# Mutations in an antibody Fv modelled against a Kushneria DUF3892 domain-containing protein

Target sequence: MHYRRVMATGCDPRGRITRLCNFSTGWVLVTATQAIREIETGRCQYYIQDDCGSSDLIVTRDREGCQLQVDPAGASRITLVNLLNC

Starting Fv: VH: QVQLQESGPGLVKPSETLSLTCTVSGGSISSGLQQWGWIRQPPGKGLEWIGSIVLGRLTLYNPSLKSRVTISVDTSKNQFSLKMNSMTAADTAVYYCARTEDYFSETEERIEANSFAYWGQGTLVTVSS VL: QSALTQPPSVSGAPGQRVAISCTGSSANIGPDNYVHWYQQLPRTAPKLLIYGNNKRPSGVPDRFSGSQSGTSASLVITGLQPEDEADYFCQSSDESTEYRVFGTGTKVTVL

Folding the sequences together gives this model.
């Protein structure tokens, strides 16, 4: 299991997360579809981090399919939409 | 073909602030996921990453230098700059600006690497009274 | 901040093979922390030679190759040429968002 810090996100016009970005390691961008696949198979875990701590990204499902959200049990205060846009 | 060129003073007095500018041509500093960095090399010694800026505002700094370094962007001039406070003789070095390059994975579901593919020619900064 | 460790120098005759090690830790060499290599000819800027552990940019001869295993990486030069006499640096990233690290550098001498 790799832990990957998310530093920026990209969205579609509806505000759904389509990509995750990092600038400090060798991964730069991954599509949301690929990240969901990696989370659900246990290969990778994605998280956000701020002064208050860290929170994992989790996969949720609605009528339109899978999407990424911040685990509400996490310690961080920032949300995915408040991250820098990539 | 992206080109980078450093400009600024070659001589700085101890305790003063260094200001360098990197002018970018052949590409836009404000587009893409490329990181724009400053790297230095004391004469006869190795390379030291000072810091980088990405997305026009996210800065990453070498922790040992962070307290006295600021990197900024001027998109209208297609330039990025280094300011380093409290210079000492130990800061005498060739200063390079550089840009990373991004590479798509085989499936195009990922972008990877973050290598510094483009470098300026370097400018020697000497700290002397 | 620890640098990546490289031998200070290696040497070989023209046509021979040399290898340069780059030794790090689990914090800076591993699955997400790729190793890049730079060649620096005298009095010039570094030039990207290998990226992503083992990939060559366009224009770099195939006699240069890279590999990574565990917390170490290696640059191999086969068919050593006089113009390969230069300093070589590895570079990786720390898991922290604020750190990139270069190796200590290796001088390659062509005998």
């Amino acid at each position: 299991m790799h832990y990957r810090r998310v530093m920026a996100t990209g969205c579609d016009p509806r505000g759904r997360i389509t990509r995750l970005c990092n600038f400090s390691t060798g991964w730069v961008l991954v599509t949301a579809t690929q990240a969901i696949r990696e989370i659900e198979t246990g290969r990778c875990q994605y998280y956000i981090q701020d002064d208050c701590g860290s929170s994992d990204l989790i996969v949720t499902r609605d009528r339109e399919g899978c999407q990424l959200q911040v685990d509400p049990a996490g310690a961080s205060r920032i949300t995915l939409v408040n991250l820098l846009n990539c | 073909q992206v080109q980078l060129q450093e400009s600024g003073p070659g001589l700085v007095k101890p305790s003063e602030t260094l200001s360098l500018t990197c002018t970018v041509s052949g590409g836009s500093i404000s587009s893409g996921l490329q990181q724009w960095g400053w790297i230095r090399q004391p004469p006869g010694k190795g390379l030291e990453w000072i810091g980088s800026i990405v997305l026009g505002r996210l800065t990453l700094y070498n922790p040992s230098l962070k307290s006295r370094v600021t990197i900024s962007v001027d998109t209208s001039k297609n330039q990025f700059s280094l300011k380093m406070n409290s210079m000492t003789a130990a800061d005498t070095a060739v200063y390079y600006c550089a840009r990373t390059e991004d590479y798509f994975s085989e499936t195009e579901e990922r972008i990877e690497a973050n290598s510094f593919a483009y470098w300026g020619q370097g400018t020697l900064v000497t700290v002397s009274s | 901040q620890s640098a990546l460790t490289q031998p200070p120098s290696v040497s070989g005759a023209p046509g021979q093979r040399v290898a340069i090690s780059c030794t790090g830790s689990s914090a800076n060499i591993g699955p997400d922390n790729y190793v890049h290599w730079y060649q620096q000819l005298p009095r010039t800027a570094p030039k990207l030679l290998i990226y992503g552990n083992n990939k060559r940019p366009s224009g770099v001869p195939d006699r240069f190759s890279g590999s990574q295993s565990g917390t170490s990486a290696s640059l191999v030069i086969t068919g050593l040429q006089p113009e390969d006499e230069a300093d070589y640096f590895c570079q990786s990233s720390d898991e922290s968002t604020e750190y990139r690290v270069f190796g200590t550098g290796t001088k390659v001498t062509v005998l």

The site comprised target strand residues His2, Arg4 and Val28 to Thr31, the Phe23 to Trp27 loop, Leu84 near the C-terminus, and a helix bearing Gln34 and Arg37. Heavy-chain (HC) CDR-H1 and CDR-H2 surrounded target Phe23, CDR-H3 ran along the Val28 strand, and the light chain (LC) met the loop, His2 and Arg4.

All structures and binding effects described here were computed, and none was measured. Antibody residues are marked HC or LC and numbered sequentially along each chain. Each variant was built on, and compared with, the baseline, meaning the best design up to that point.

## HC L55I, HC R110N and LC T97D

This variant was predicted to destabilize the complex greatly. HC Ile55 lost the leucine's contacts with target Phe23 and Leu84, HC Asn110 left target Val30, and the pose shifted. LC position 97 had no lasting contact in either form. The individual effects could not be separated.

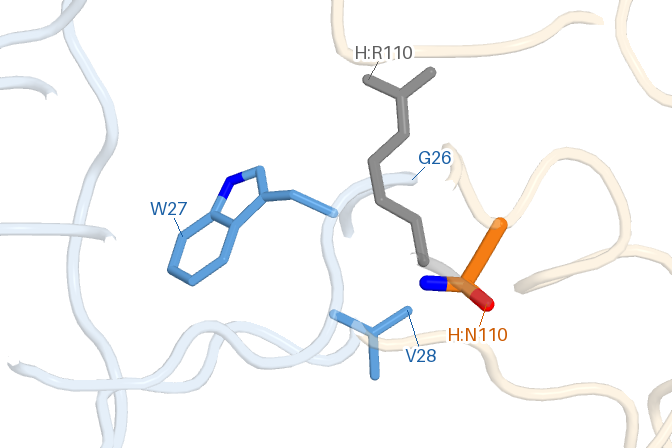
HC R110N near target Gly26, Trp27 and Val28, with the old binder laid onto the new pose (old side chain gray, new orange, target blue). These views use one predicted model apiece and draw its polar contacts as dashes; the discussion ignores those that don't recur across predictions.

## HC L58W, HC E109Q and HC R110F

Together, these mutations were predicted to destabilize the complex. HC Trp58 and Phe110 preserved the earlier hydrophobic contacts. Neutral HC Gln109 added interactions with target Thr31 but gave up the salt bridge to target Arg37. HC Gln35, Arg57 and Leu60 also lost packing around target Phe23 and Leu84.

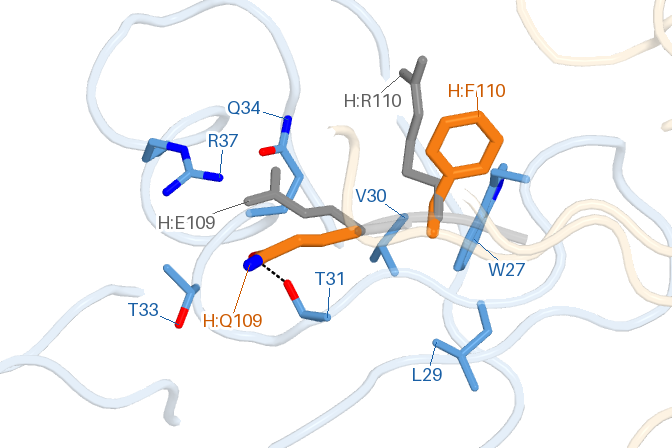
HC E109Q and R110F with target Val30, Thr31 and Arg37.

## LC R100N

The prediction for this CDR-L3 mutation was a less stable complex. LC Arg100 had only grazed target Phe23, and asparagine made no lasting contact. HC Gln35 and Leu60 lost their packing against that ring, suggesting that the arginine supported the surrounding pocket.

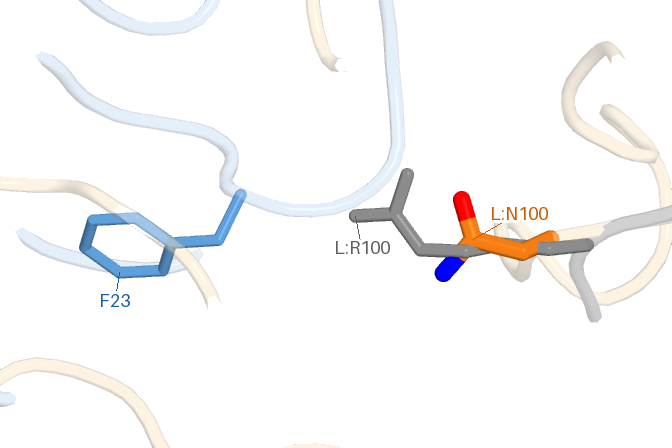
LC R100N beside target Phe23.

## HC L55F and HC R110I

This pair was predicted to destabilize the complex. HC Phe55 kept target Phe23 but exchanged Leu84 for Cys86, while HC Ile110 met target Gln34 instead of Val30. HC Leu33 and Gln35 lost packing against target Phe23, so the larger ring may have disturbed its neighbors.

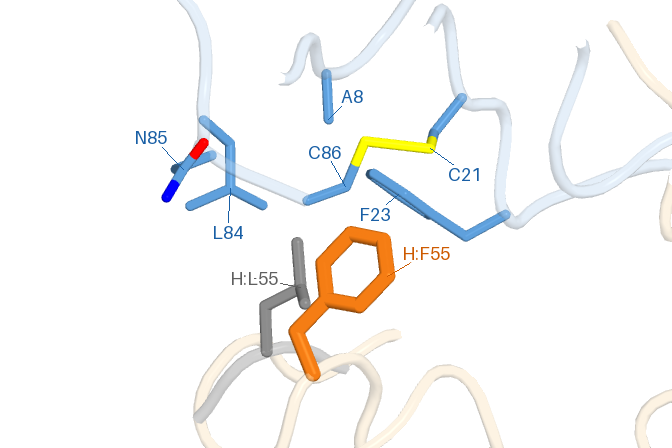
HC L55F among target Phe23, Leu84 and Cys86.

## LC Y34W

Predicted stability was essentially unchanged, and the baseline was retained. LC Tyr34 had rested against target Gly26, whereas tryptophan only brushed it, apparently at little cost.

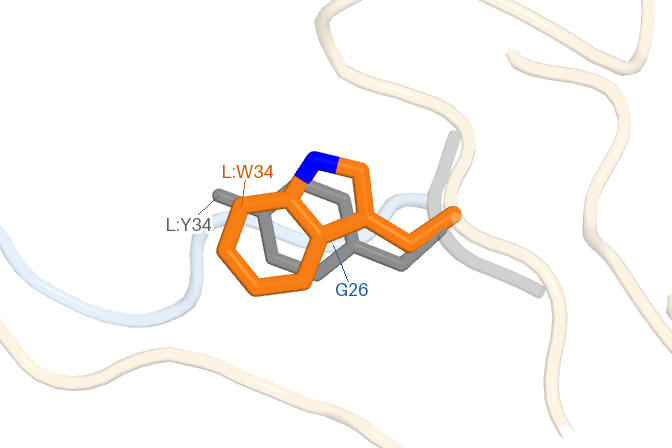
LC Y34W beside target Gly26.

## HC A113S

This mutation was predicted to leave stability about the same and was not kept. HC Ser113 preserved alanine's main-chain hydrogen bond to target Gly26, an interaction that needs no particular side-chain group.

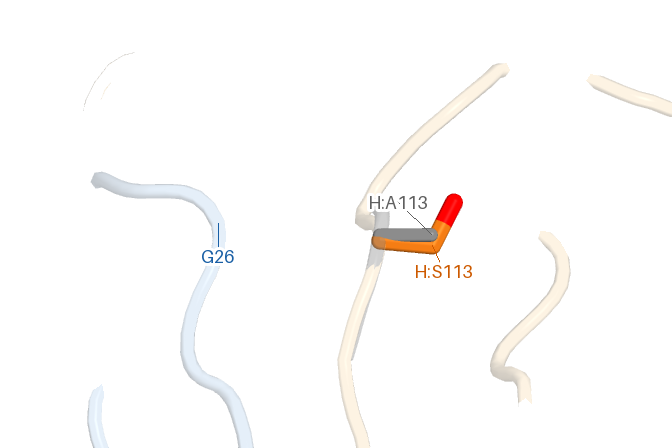
HC A113S beside target Gly26.

## HC V54Q, HC E112M and LC R100Y

A large destabilization was predicted for this combination. HC Val54 and LC Arg100 had bordered target Phe23, and HC Glu112 had lightly touched target Gly26 and Val28. The variant could not be placed reliably on the target, so its new contacts were unknown.

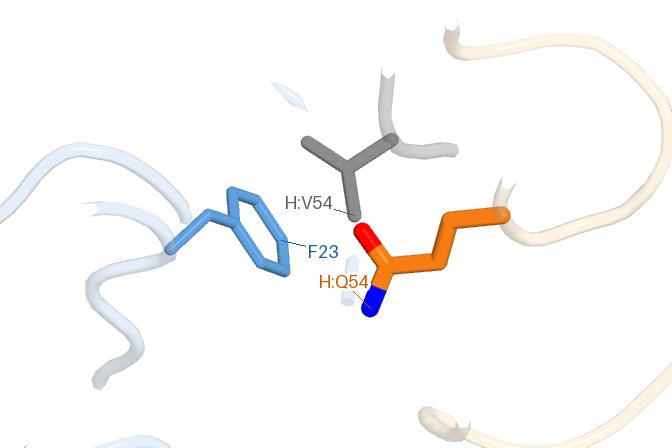
HC V54Q with target Phe23.

## LC D94Y

Tyrosine at this CDR-L3 position was predicted to destabilize the complex. Neither side chain engaged the target steadily, so the effect was presumably indirect. HC Leu33 and Gln35 lost packing against target Phe23, and HC Ala113 lost its bond to target Gly26.

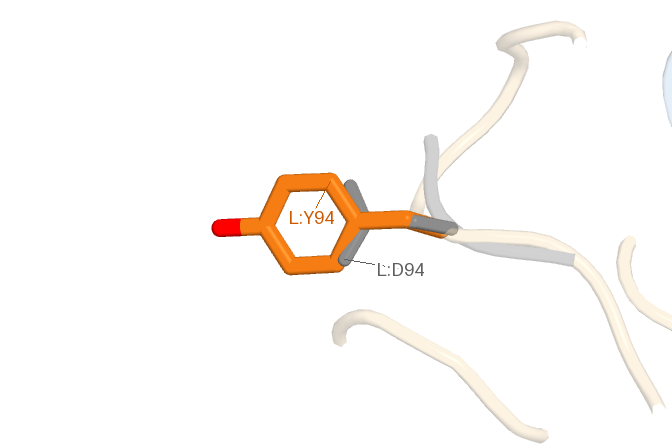
LC D94Y, with no target residue close enough to be drawn.

## LC P31V

The model indicated no appreciable change in stability, and the baseline stood. Valine, another compact nonpolar residue, took over proline's contact with target His2.

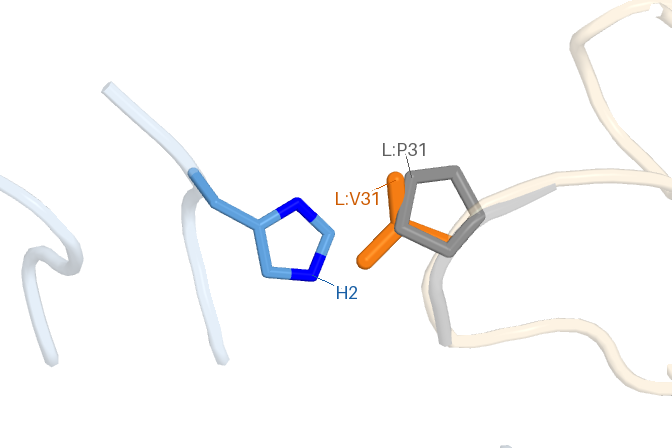
LC P31V against target His2.

## HC V54I, HC L55I and HC I111T

These mutations were predicted to destabilize the complex. HC Ile54 still met target Phe23, but HC Ile55 again lacked lasting contact. HC Thr111 lost both the packing and the main-chain hydrogen bonds to target Val28 and Leu29, and the pose moved. A smaller, polar residue may have suited this hydrophobic strand poorly, although it was not tested alone.

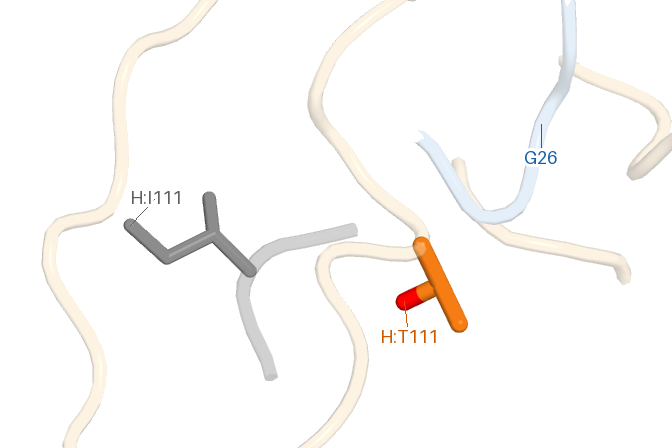
HC I111T near target Gly26, with the old binder laid onto the new pose.

## HC L33R

This single mutation was predicted to destabilize the complex severely. HC Leu33 had bridged target Phe23, Val28 and Leu29, and arginine held none of them. HC Gln35, Arg57 and Leu58 also lost contacts. The long, charged side chain was probably incompatible with this nonpolar patch.

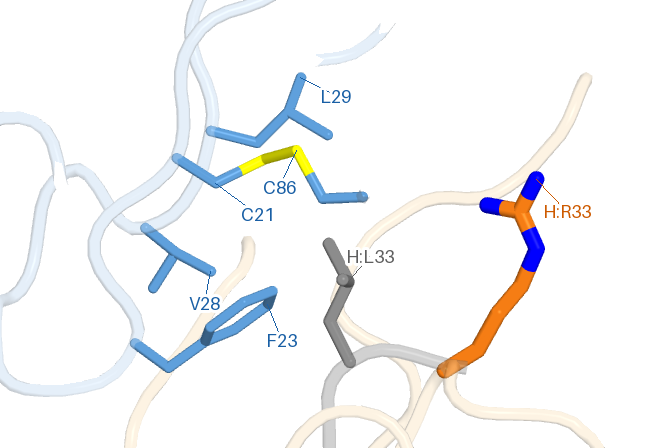
HC L33R with target Phe23, Val28 and Leu29.

## LC Y34W, LC S93T and LC R100E

The complex was predicted to be less stable with these mutations. LC Trp34 left target Gly26, and LC Thr93 replaced serine's hydrogen bond to the target Ser24 backbone with packing against Ser24 and Thr25. LC Glu100 reversed a charge beside target Phe23. Because LC Y34W alone had been neutral, the other two were the likelier causes.

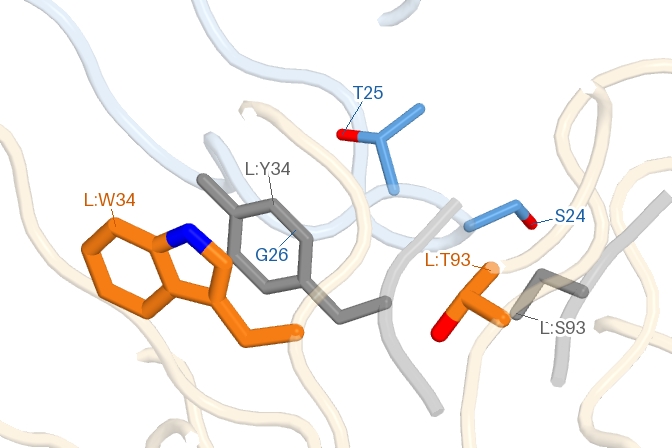
LC S93T and Y34W with target Ser24, Thr25 and Gly26.

## HC A113Y, LC S96Y and LC R100M

This variant was predicted to destabilize the complex. HC Tyr113 lost the main-chain bond to target Gly26, perhaps because its ring needed more room than alanine or serine. Neither LC Tyr96 nor LC Met100 held a target contact, and LC Asp32 lost packing against target Arg4 and Trp27.

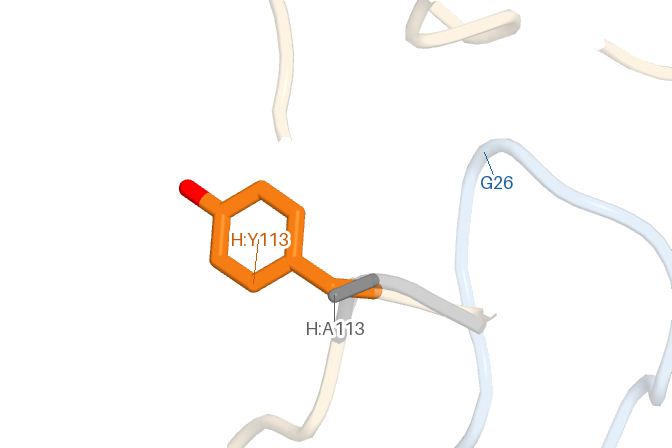
HC A113Y near target Gly26.

## LC D32T

Destabilization was predicted for this CDR-L1 mutation. LC Thr32 kept the main-chain bond to target Gly26 and met His2, but lost the salt bridge to target Arg4 and the contact with Trp27. The negative charge therefore appeared useful here.

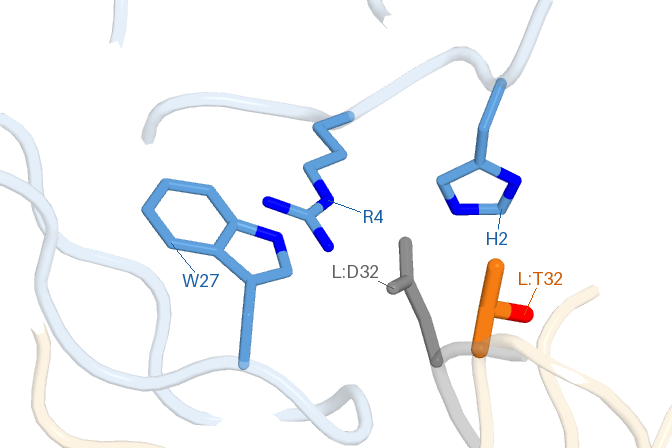
LC D32T with target His2, Arg4 and Trp27.

## HC R110S

This mutation was predicted to stabilize the complex, and the variant became the baseline. Serine kept the contact with target Val30 while removing a positive charge near target Arg4, plausibly relieving repulsion. Asparagine, phenylalanine and isoleucine had also removed that charge, but their larger size or accompanying mutations may have masked any benefit.

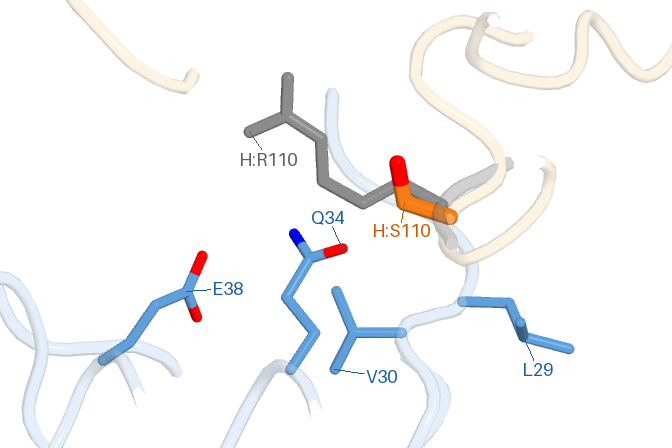
HC R110S with target Leu29, Val30, Gln34 and Glu38.

## HC F104E, HC E108P and HC A113G

Added to HC R110S, these mutations were predicted to stabilize the complex further and were carried forward. HC Gly113 restored the main-chain bond to target Gly26, which alanine no longer made in that baseline. HC position 104 remained out of contact. HC Pro108 grazed target Gln34 and HC Thr107 gained contact with it, while HC Ser110 left target Val30. Glycine and proline may have favored the bound loop shape, but no mutation was isolated.

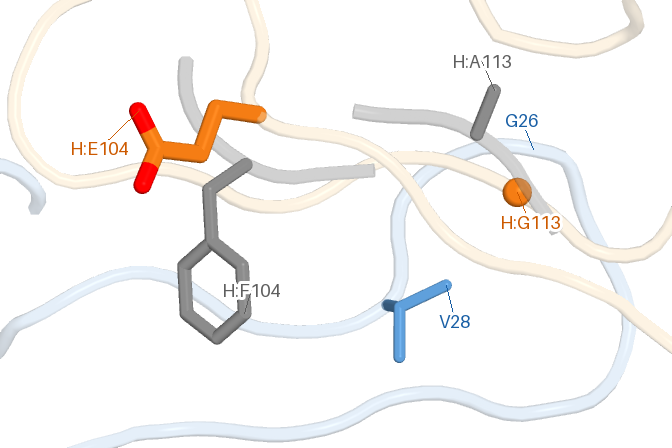
HC A113G and F104E with target Gly26 and Val28.

## HC D102Y and HC I111L

The pair was predicted to stabilize the complex and entered the baseline. HC Tyr102 touched target Val28 more lightly than aspartate had. HC Leu111 kept the main-chain bonds to target Val28 and Leu29, but its packing narrowed to Leu29. These contacts did not explain the gain.

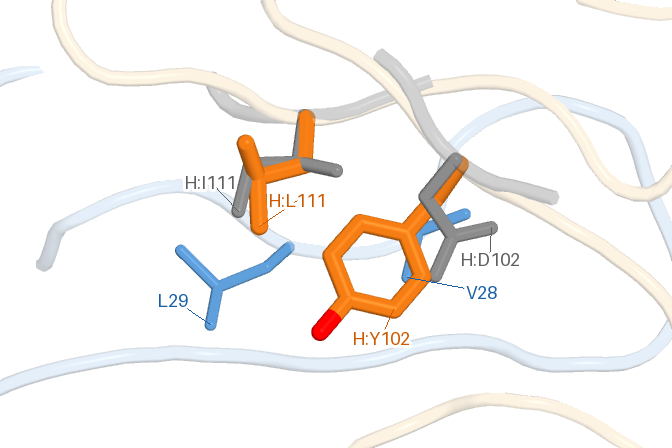
HC I111L and D102Y with target Val28 and Leu29.

## Final design and requirements of the site

The best design carried HC D102Y, F104E, E108P, R110S, I111L and A113G, all in CDR-H3. Its complex was predicted to be far more stable than the starting one, with a confidently modelled interface.

Final Fv: VH: QVQLQESGPGLVKPSETLSLTCTVSGGSISSGLQQWGWIRQPPGKGLEWIGSIVLGRLTLYNPSLKSRVTISVDTSKNQFSLKMNSMTAADTAVYYCARTEYYESETPESLEGNSFAYWGQGTLVTVSS VL: QSALTQPPSVSGAPGQRVAISCTGSSANIGPDNYVHWYQQLPRTAPKLLIYGNNKRPSGVPDRFSGSQSGTSASLVITGLQPEDEADYFCQSSDESTEYRVFGTGTKVTVL

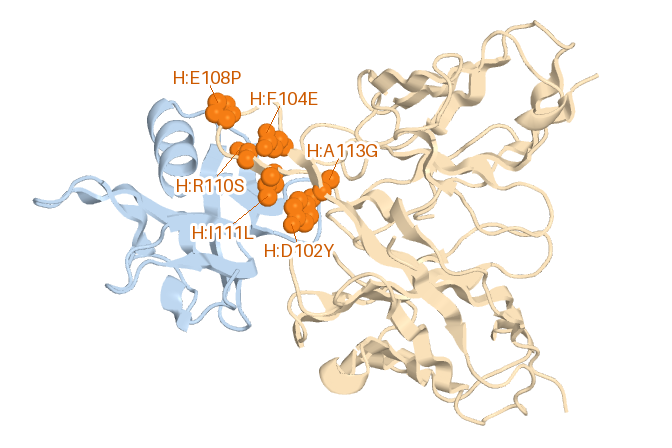
The final complex, with the target pale blue, the binder pale orange and side chains that differ from the start as orange spheres.

The predictions favored an aliphatic cradle for target Phe23 and Leu84, formed by HC Leu33, Val54, Leu55, Leu58 and Leu60 and flanked by HC Gln35 and Arg57. Most destabilized variants lost some of this packing. Arginine at HC 33 was strongly disfavored, and isoleucine or phenylalanine at HC 55 appeared only in destabilized combinations.

Along the target strand, the models favored main-chain hydrogen bonds from HC Glu109 to target Thr31, HC Leu111 to target Val28 and Leu29, and HC Gly113 to target Gly26. The preferred side chains were small and uncharged at HC 110, hydrophobic at HC 111 and small at HC 113. The starting salt bridge to target Arg37 was absent from the final model.

On the light chain, the predictions favored acidic LC Asp32 opposite target Arg4 and retention of LC Asp94. They also favored LC Arg100, which in the final model hydrogen-bonded to the backbone of target Phe23 and Ser24; every variant replacing it was predicted to be less stable. LC positions 31 and 34 tolerated the conservative changes tried. Overall, the predictions argued against introducing charge into the hydrophobic patch, placing positive charge near target Arg4 or adding bulk beside target Gly26 at HC 113.